The target is a WYL domain-containing protein from Domibacillus enclensis: MDFLLKASLEQQMPIEIMYLSERNVISRRTISVIRMDHQYIHAYCFTRKQKRTFKRGNILSAAKIKQRKGAQYA

The starting binder is a nanobody: EVQLVESGGGLVQPGGSLRLSCAASGSTISDNAMAWYRQAPGKGRELVAGIFSEDFTYYADSVKGRFTISRDNAKNTLYLQMNSLRPEDTAVYYCAFFDEDEEYDDVDQYWGQGTLVTVSS

Predicted structure:
């Protein structure tokens, strides 16, 4: 997982993450990592169309973007 | 409205296997976040496994290698294959569906009623 986060930062590459909220709910977020701390990932979140801060410990998994569900090249 | 109906719980001896099913209606489950959670008596609800796609899953460390989450999009059904069951796996297991199309910080959550799994001699 850290490999994909670093690749997103270095290559400006969008990735998908499985994120666990403080309310114990998982969600899929499409992000491009802007900056990384020991505890936090600062990213542009395409799902929410804004910059968001994610706790590293709450990122459960990450994956490359797949062009399956009608996603368009932009 | 999304409705979730769980089945497959029961009493099983340590080392045994069960397969939980969660039939969904009111929405298709393909490419949506779904998960299995569990709640032991007197404890909080914990995430056991999550799935967004066959290639994008999560397992809690306590169940890795023993449990497999999967879904059959044609049957609109989520599964949890539980092998090598231990007394610590005793809990009510809940299916959850999360609707990610909302633009707000809230995610619409849908939960089943739960199915009891008891692992005991």

The site is a set of target strands where Met18, Val25, Ile26 and Leu60 offer hydrophobic surface, with positively charged Arg28, Arg48, Arg52 and Lys66 nearby. The nanobody meets it mainly with its CDR2 and CDR3 loops, helped by CDR1 and the framework. Residues are numbered sequentially along each chain, not by an antibody scheme.

All structures here, and all verdicts on whether binding strengthens, weakens or holds, come from computation rather than measurement. Each variant mutates the baseline, meaning the best nanobody so far.

## Variant 1

Q: Binder Phe52 in CDR2 rests against target Met18, Ile26, Ser27 and Arg28, while Asp106 in CDR3 has no stable partner. What does F52V+D106N do?

A: The pair is predicted to be neutral, and the baseline stays. Valine retains target Met18 and Arg28, Asn106 finds no partner, and binder Tyr37 loses its packing against target Asn24. The aromatic ring at 52 appears dispensable.

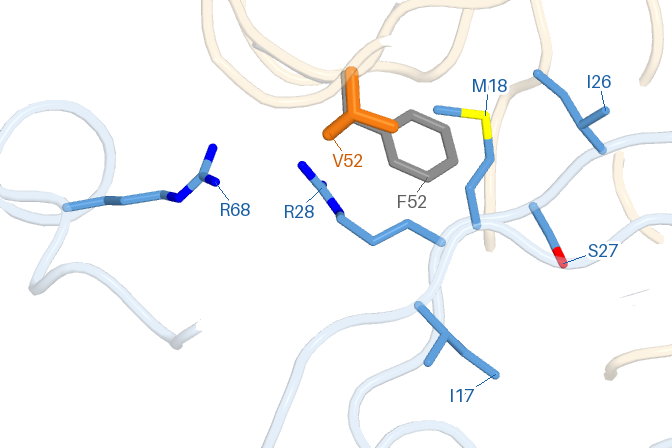
F52V near target Met18, Ile26 and Arg28, with the old side chain gray, the new one orange and the target blue. In every panel, a dashed line is a polar contact in that particular model; the text follows the consensus of the predictions, so the two can differ.

## Variant 2

Q: Binder Phe52 spans those same four target residues, and Gln109 in CDR3 leans on target Val25. How does F52I+Q109E fare?

A: It is predicted to bind better and becomes the baseline. Ile52 touches target Met18 and Arg28, while Glu109 keeps target Val25 and adds a salt bridge to Arg23. An acid plausibly suits this basic surface, but either mutation could be responsible.

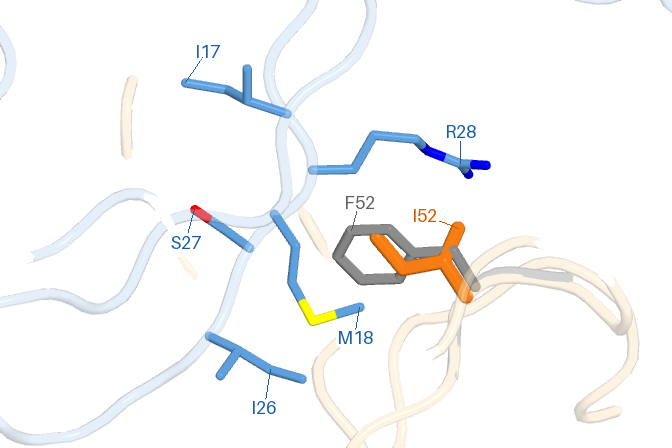
F52I beside target Met18, Ile26, Ser27 and Arg28.

## Variant 3

Q: Binder Glu100 lies along target Ser27 and Arg28, hydrogen bonding to the latter's backbone, while binder Tyr104 makes no lasting contact. What about E100D+Y104H?

A: Predicted affinity holds level, so neither is kept. The shorter Asp100 trades the old contacts for a salt bridge to target Arg48, and His104 remains unengaged. Framework packing on target Asn24 and Ile26 also disappears, so gains and losses may cancel.

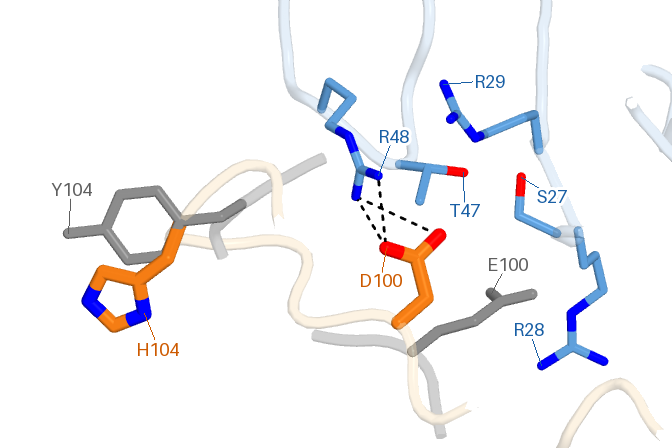
E100D+Y104H with target Ser27, Arg28 and Arg48.

## Variant 4

Q: Binder Ile52 touches target Met18 and Arg28, and Asp105 in CDR3 rests on target Arg48 while pairing with Arg52. What follows from I52T+D105Q?

A: This is predicted to impair binding and is dropped. No reliable bound arrangement emerges, leaving only chemistry to reason from. Threonine makes a hydrophobic contact more polar, glutamine removes a salt bridge's negative charge, and either could be costly.

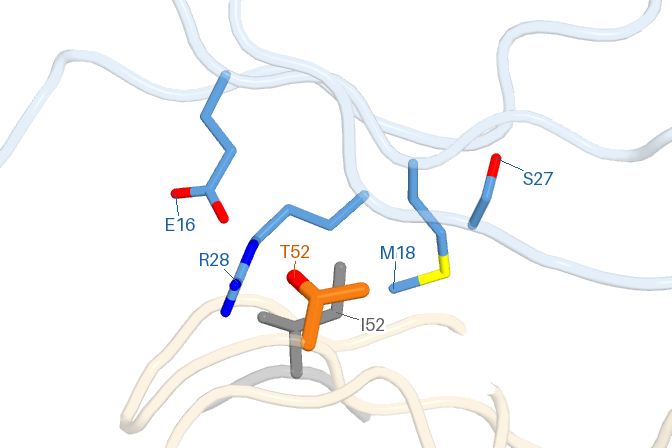
I52T near target Met18 and Arg28.

## Variant 5

Q: Binder Phe56 covers target Glu16 to Met18 and Ser61 to Ala63, and Phe98 in CDR3 sits on target Val25 and Ile26. What happens with F56M+F98L?

A: The mutations are predicted to be tolerated, leaving the baseline unchanged. Both replacements reach the same partners, although packing on target Asn24 and Ser27 is lost elsewhere. These positions seem to need hydrophobic character more than aromatic rings.

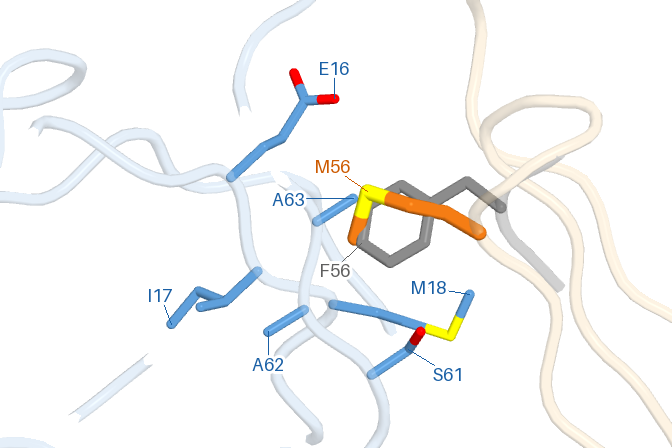
F56M against target Glu16 to Met18 and Ser61 to Ala63.

## Variant 6

Q: In CDR2, Ile52 contacts target Met18 and Arg28, and binder Asp55 forms a salt bridge with target Lys66. How does I52D+D55Y compare?

A: Predicted affinity falls sharply, and the variant is discarded. Its placement on the target is uncertain. Putting a charge against target Met18 is probably unfavorable, and tyrosine cannot preserve the salt bridge, but the two effects cannot be separated.

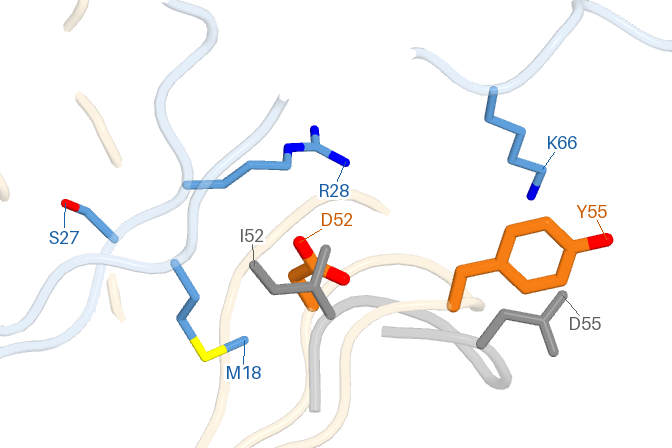
I52D+D55Y with target Met18, Arg28 and Lys66.

## Variant 7

Q: Gly50 in CDR2 only grazes target Met18 and Ile26. What is the effect of G50F?

A: It is predicted to be severely damaging, so glycine stays. There is no trustworthy model of the complex to inspect. A likely explanation is that the chains approach too closely here to fit a phenyl ring.

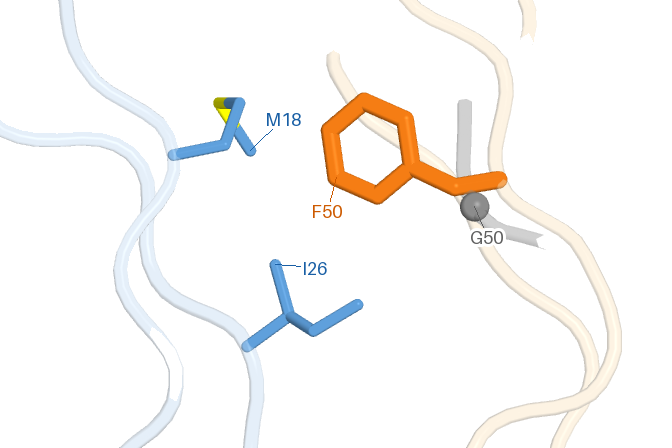
G50F beside target Met18 and Ile26.

## Variant 8

Q: Tyr58 in CDR2 lies against target Met18 and Leu60. What does Y58T do?

A: The variant is predicted to bind worse and is set aside. Its binding geometry is unresolved, but threonine is probably too short to cover the two hydrophobic side chains that the ring reaches.

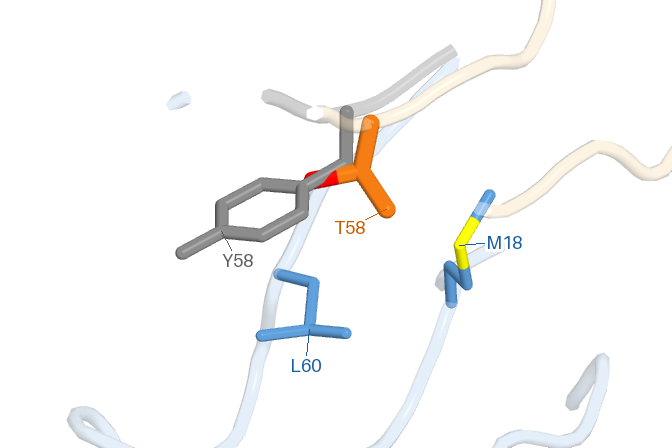
Y58T beside target Met18 and Leu60.

## Variant 9

Q: Binder Phe56 bridges two target stretches, Glu16 to Met18 and Ser61 to Ala63. How does F56L fare alone?

A: Predicted affinity rises, and Leu56 joins the baseline. It touches target Glu16, Ile17, Ser61 and Ala62, giving up Met18 and Ala63, while some packing on target Ile26 and Arg28 goes elsewhere. These losses do not explain the gain, though leucine may simply fit more comfortably.

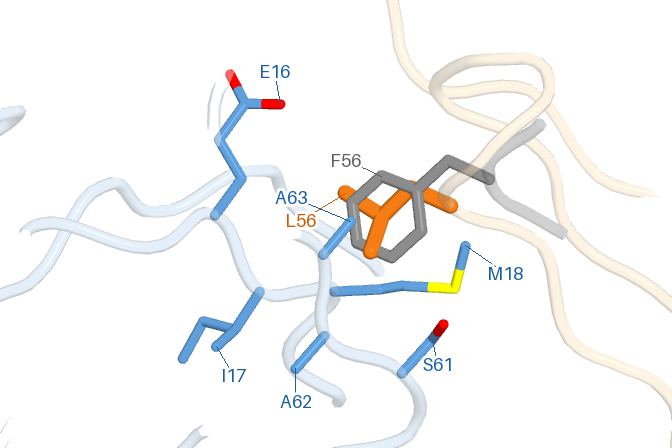
F56L among target Glu16 to Met18 and Ser61 to Ala63.

## Variant 10

Q: Binder Phe98 covers target Val25 and Ile26. What comes of F98R?

A: It is predicted to be deleterious, so phenylalanine remains. The arginine still touches target Val25 but sits near target Arg29 and Arg48, and binder Asp105 loses a salt bridge to the latter. Charge repulsion likely outweighs the new packing from binder Ala33, Ala35 and Leu47.

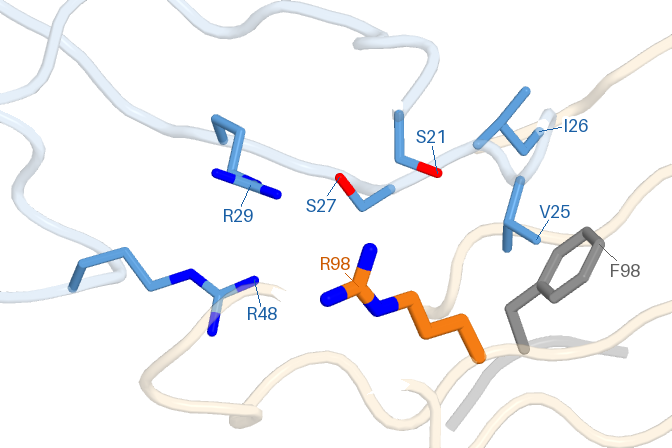
F98R with target Val25, Ile26, Arg29 and Arg48.

## Variant 11

Q: Ala33 in CDR1 touches target Ile26, and Val107 in CDR3 touches target Val25. What about A33P+V107I?

A: The pair is predicted to be advantageous, and both carry forward. Pro33 reaches target Ser27 as well as Ile26, while Ile107 stays on target Val25. Proline may stiffen its loop and isoleucine may fill space better, but their separate contributions are unknown.

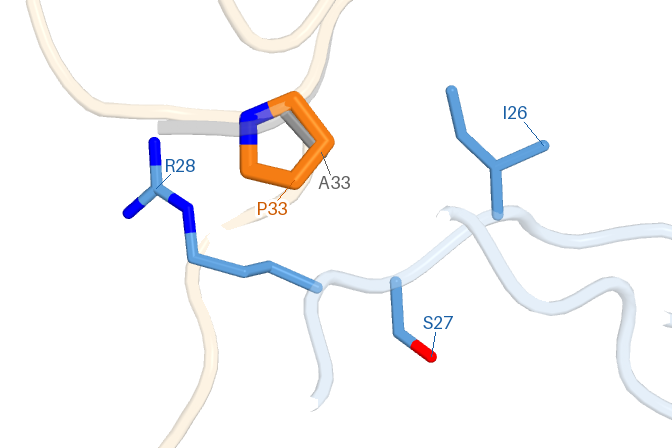
A33P beside target Ile26, Ser27 and Arg28.

## Variant 12

Q: Thr57 in CDR2 makes a backbone hydrogen bond to target Ser61. What does T57R change?

A: The mutation is predicted to be neutral and is not adopted. Arg57 makes the same bond, as is reasonable for a contact that runs through the main chain.

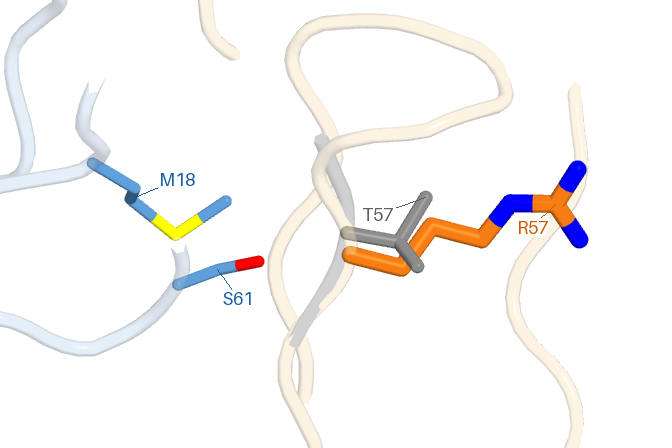
T57R near target Met18 and Ser61.

## Variant 13

Q: Binder Asp55 pairs with target Lys66, and the backbone of binder Glu102 hydrogen bonds to target Arg48. How does D55T+E102Y do?

A: Predicted binding is about the same, and the baseline stands. Both interactions vanish, with Thr55 just brushing target Ala63 and Tyr102 just brushing target Arg48. Neither seems essential, perhaps because water competes well for such polar partners.

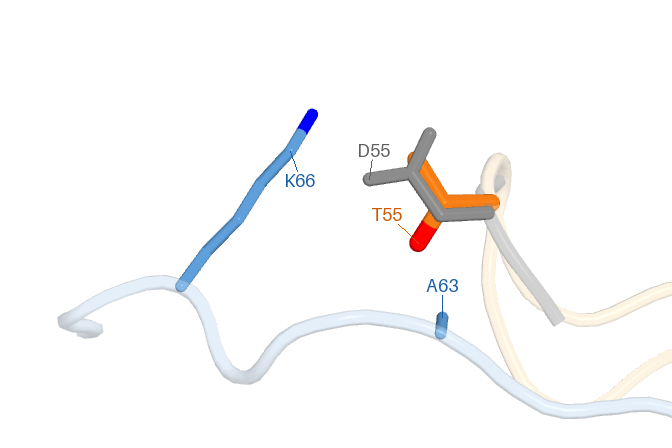
D55T near target Ala63 and Lys66.

## Variant 14

Q: Binder Thr57 and Glu102 make backbone hydrogen bonds to target Ser61 and Arg48 respectively, while binder Asp99 has no regular partner. What results from T57Y+D99K+E102Y?

A: The trio is predicted to improve binding and becomes the baseline. Tyr57 keeps its bond, Lys99 stays unengaged, and Tyr102 only skims target Arg48. Binder Leu56 regains target Met18, which might reflect better seating of CDR2, but the contacts single out no mutation as the cause.

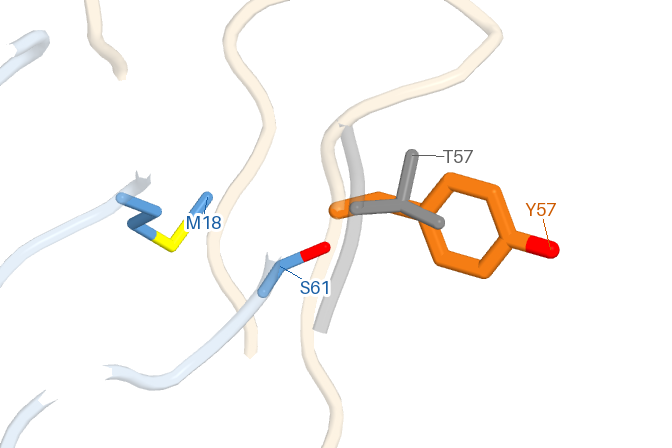
T57Y near target Met18 and Ser61.

## Variant 15

Q: Binder Asp105 rests on target Arg48 and forms salt bridges with both it and Arg52. What does D105E do?

A: The longer acid is predicted to be tolerated, but aspartate is retained. Glu105 shows only a backbone hydrogen bond to target Arg48. The contacts leave unexplained why losing the bridges costs so little, though the preserved charge may help.

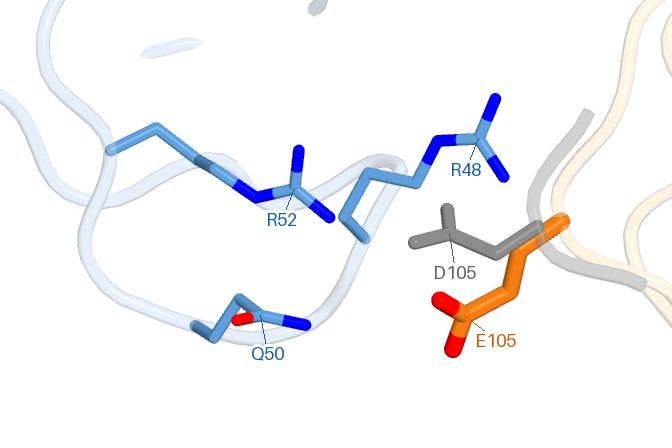
D105E with target Arg48, Gln50 and Arg52.

## Variant 16

Q: Binder Phe98 covers target Val25 and Ile26, binder Asp101 grazes target Arg48, and binder Ile107 meets target Val25. How does F98W+D101Y+I107E fare?

A: It is predicted to bind worse and is dropped. Trp98 keeps both partners, but Tyr101 and Glu107 hold none. Binder Glu100 switches from target Arg29 and Arg48 to Arg28, and binder Pro33 loses target Ser27. Lost hydrophobic contact at 107 or rearrangement around the larger rings could be to blame.

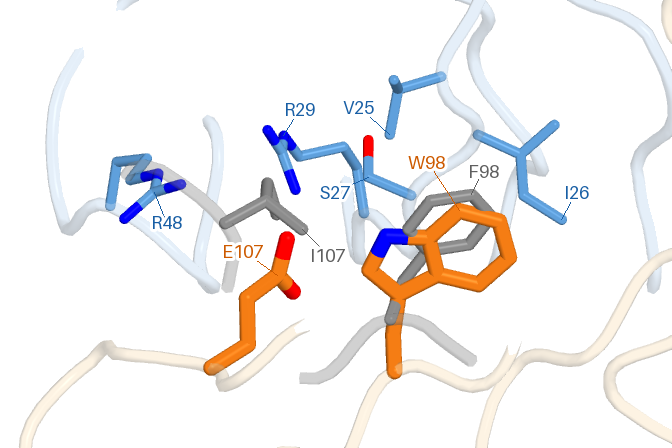
F98W+I107E with target Val25, Ile26, Arg29 and Arg48.

## Variant 17

Q: Binder Ile107 and Glu109 both lean on target Val25, with Glu109 no longer showing its earlier salt bridge. What about I107V+E109D?

A: Predicted affinity is essentially unchanged, as is the baseline. Both shorter residues keep target Val25 and engage target Arg23, valine through its backbone and aspartate through a salt bridge. These polar gains may merely offset the trimmed side chains.

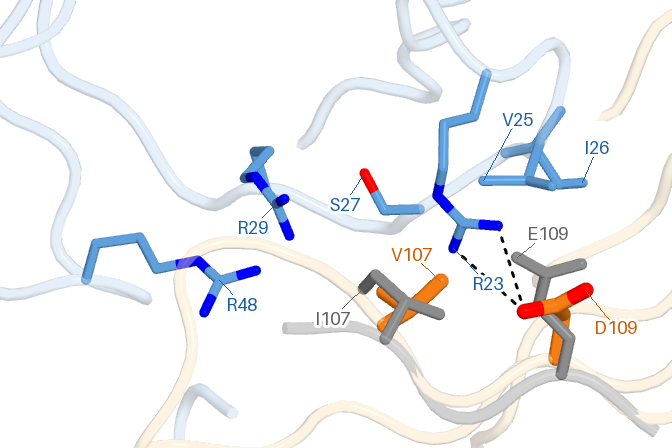
I107V+E109D near target Arg23 and Val25.

## Variant 18

Q: Binder Ile51 and Tyr102 make only glancing contact with target Met18 and Arg48 respectively. What does I51Y+Y102H do?

A: The pair is predicted to be neutral and is not kept. Tyr51 still hardly reaches target Met18, and His102 has no persistent contact, suggesting that both side chains are peripheral.

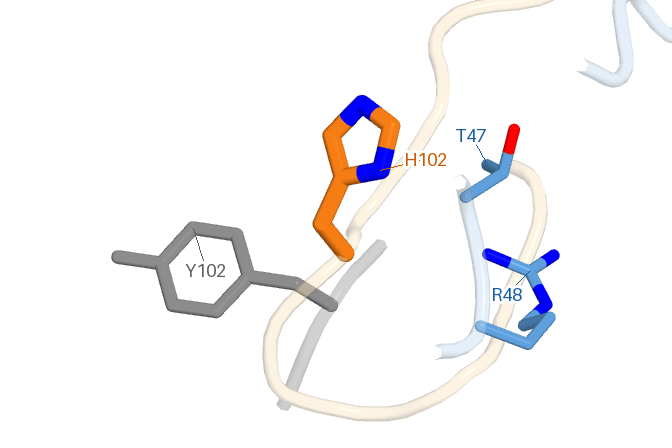
Y102H near target Thr47 and Arg48.

## The best design

Variant 14 is the best overall and is predicted to bind far better than the start, with a confidently modelled interface. It carries A33P+F52I+F56L+T57Y+D99K+E102Y+V107I+Q109E.

Its sequence is: EVQLVESGGGLVQPGGSLRLSCAASGSTISDNPMAWYRQAPGKGRELVAGIISEDLYYYADSVKGRFTISRDNAKNTLYLQMNSLRPEDTAVYYCAFFKEDYEYDDIDEYWGQGTLVTVSS

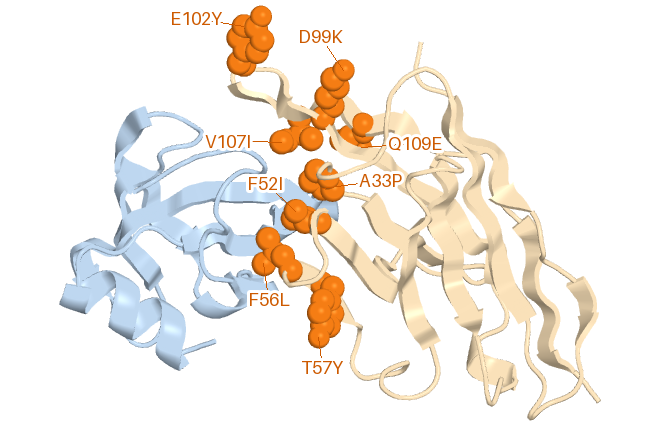
The final complex, with the target pale blue, the binder pale orange and side chains that differ from the start as orange spheres.

## What this target wants

The predictions favor hydrophobic side chains of the right size on two patches. Around target Met18, the binder does well with isoleucine at 52, leucine at 56 and tyrosine at 58, with Leu56 the only gain traced to a single mutation. Over target Val25 to Ser27, the favored binder residues are Pro33, Phe98 and Ile107, though similar hydrophobic residues appear acceptable at 98 and 107.

Hydrogen bonds involving backbone atoms surround these patches, linking binder Asp31, Tyr37, Arg45, Tyr57 and Asp106 to the target. The acidic Glu100 and Asp105 in CDR3 complement target Arg29, Arg48 and Arg52, although individual salt bridges can come and go with little predicted effect.

The predictions argue against a bulky ring at binder position 50, a small polar residue at 58 and a positive charge at 98. Polar or acidic residues at 52 and an acid at 107 also look risky, though they appear only alongside other mutations.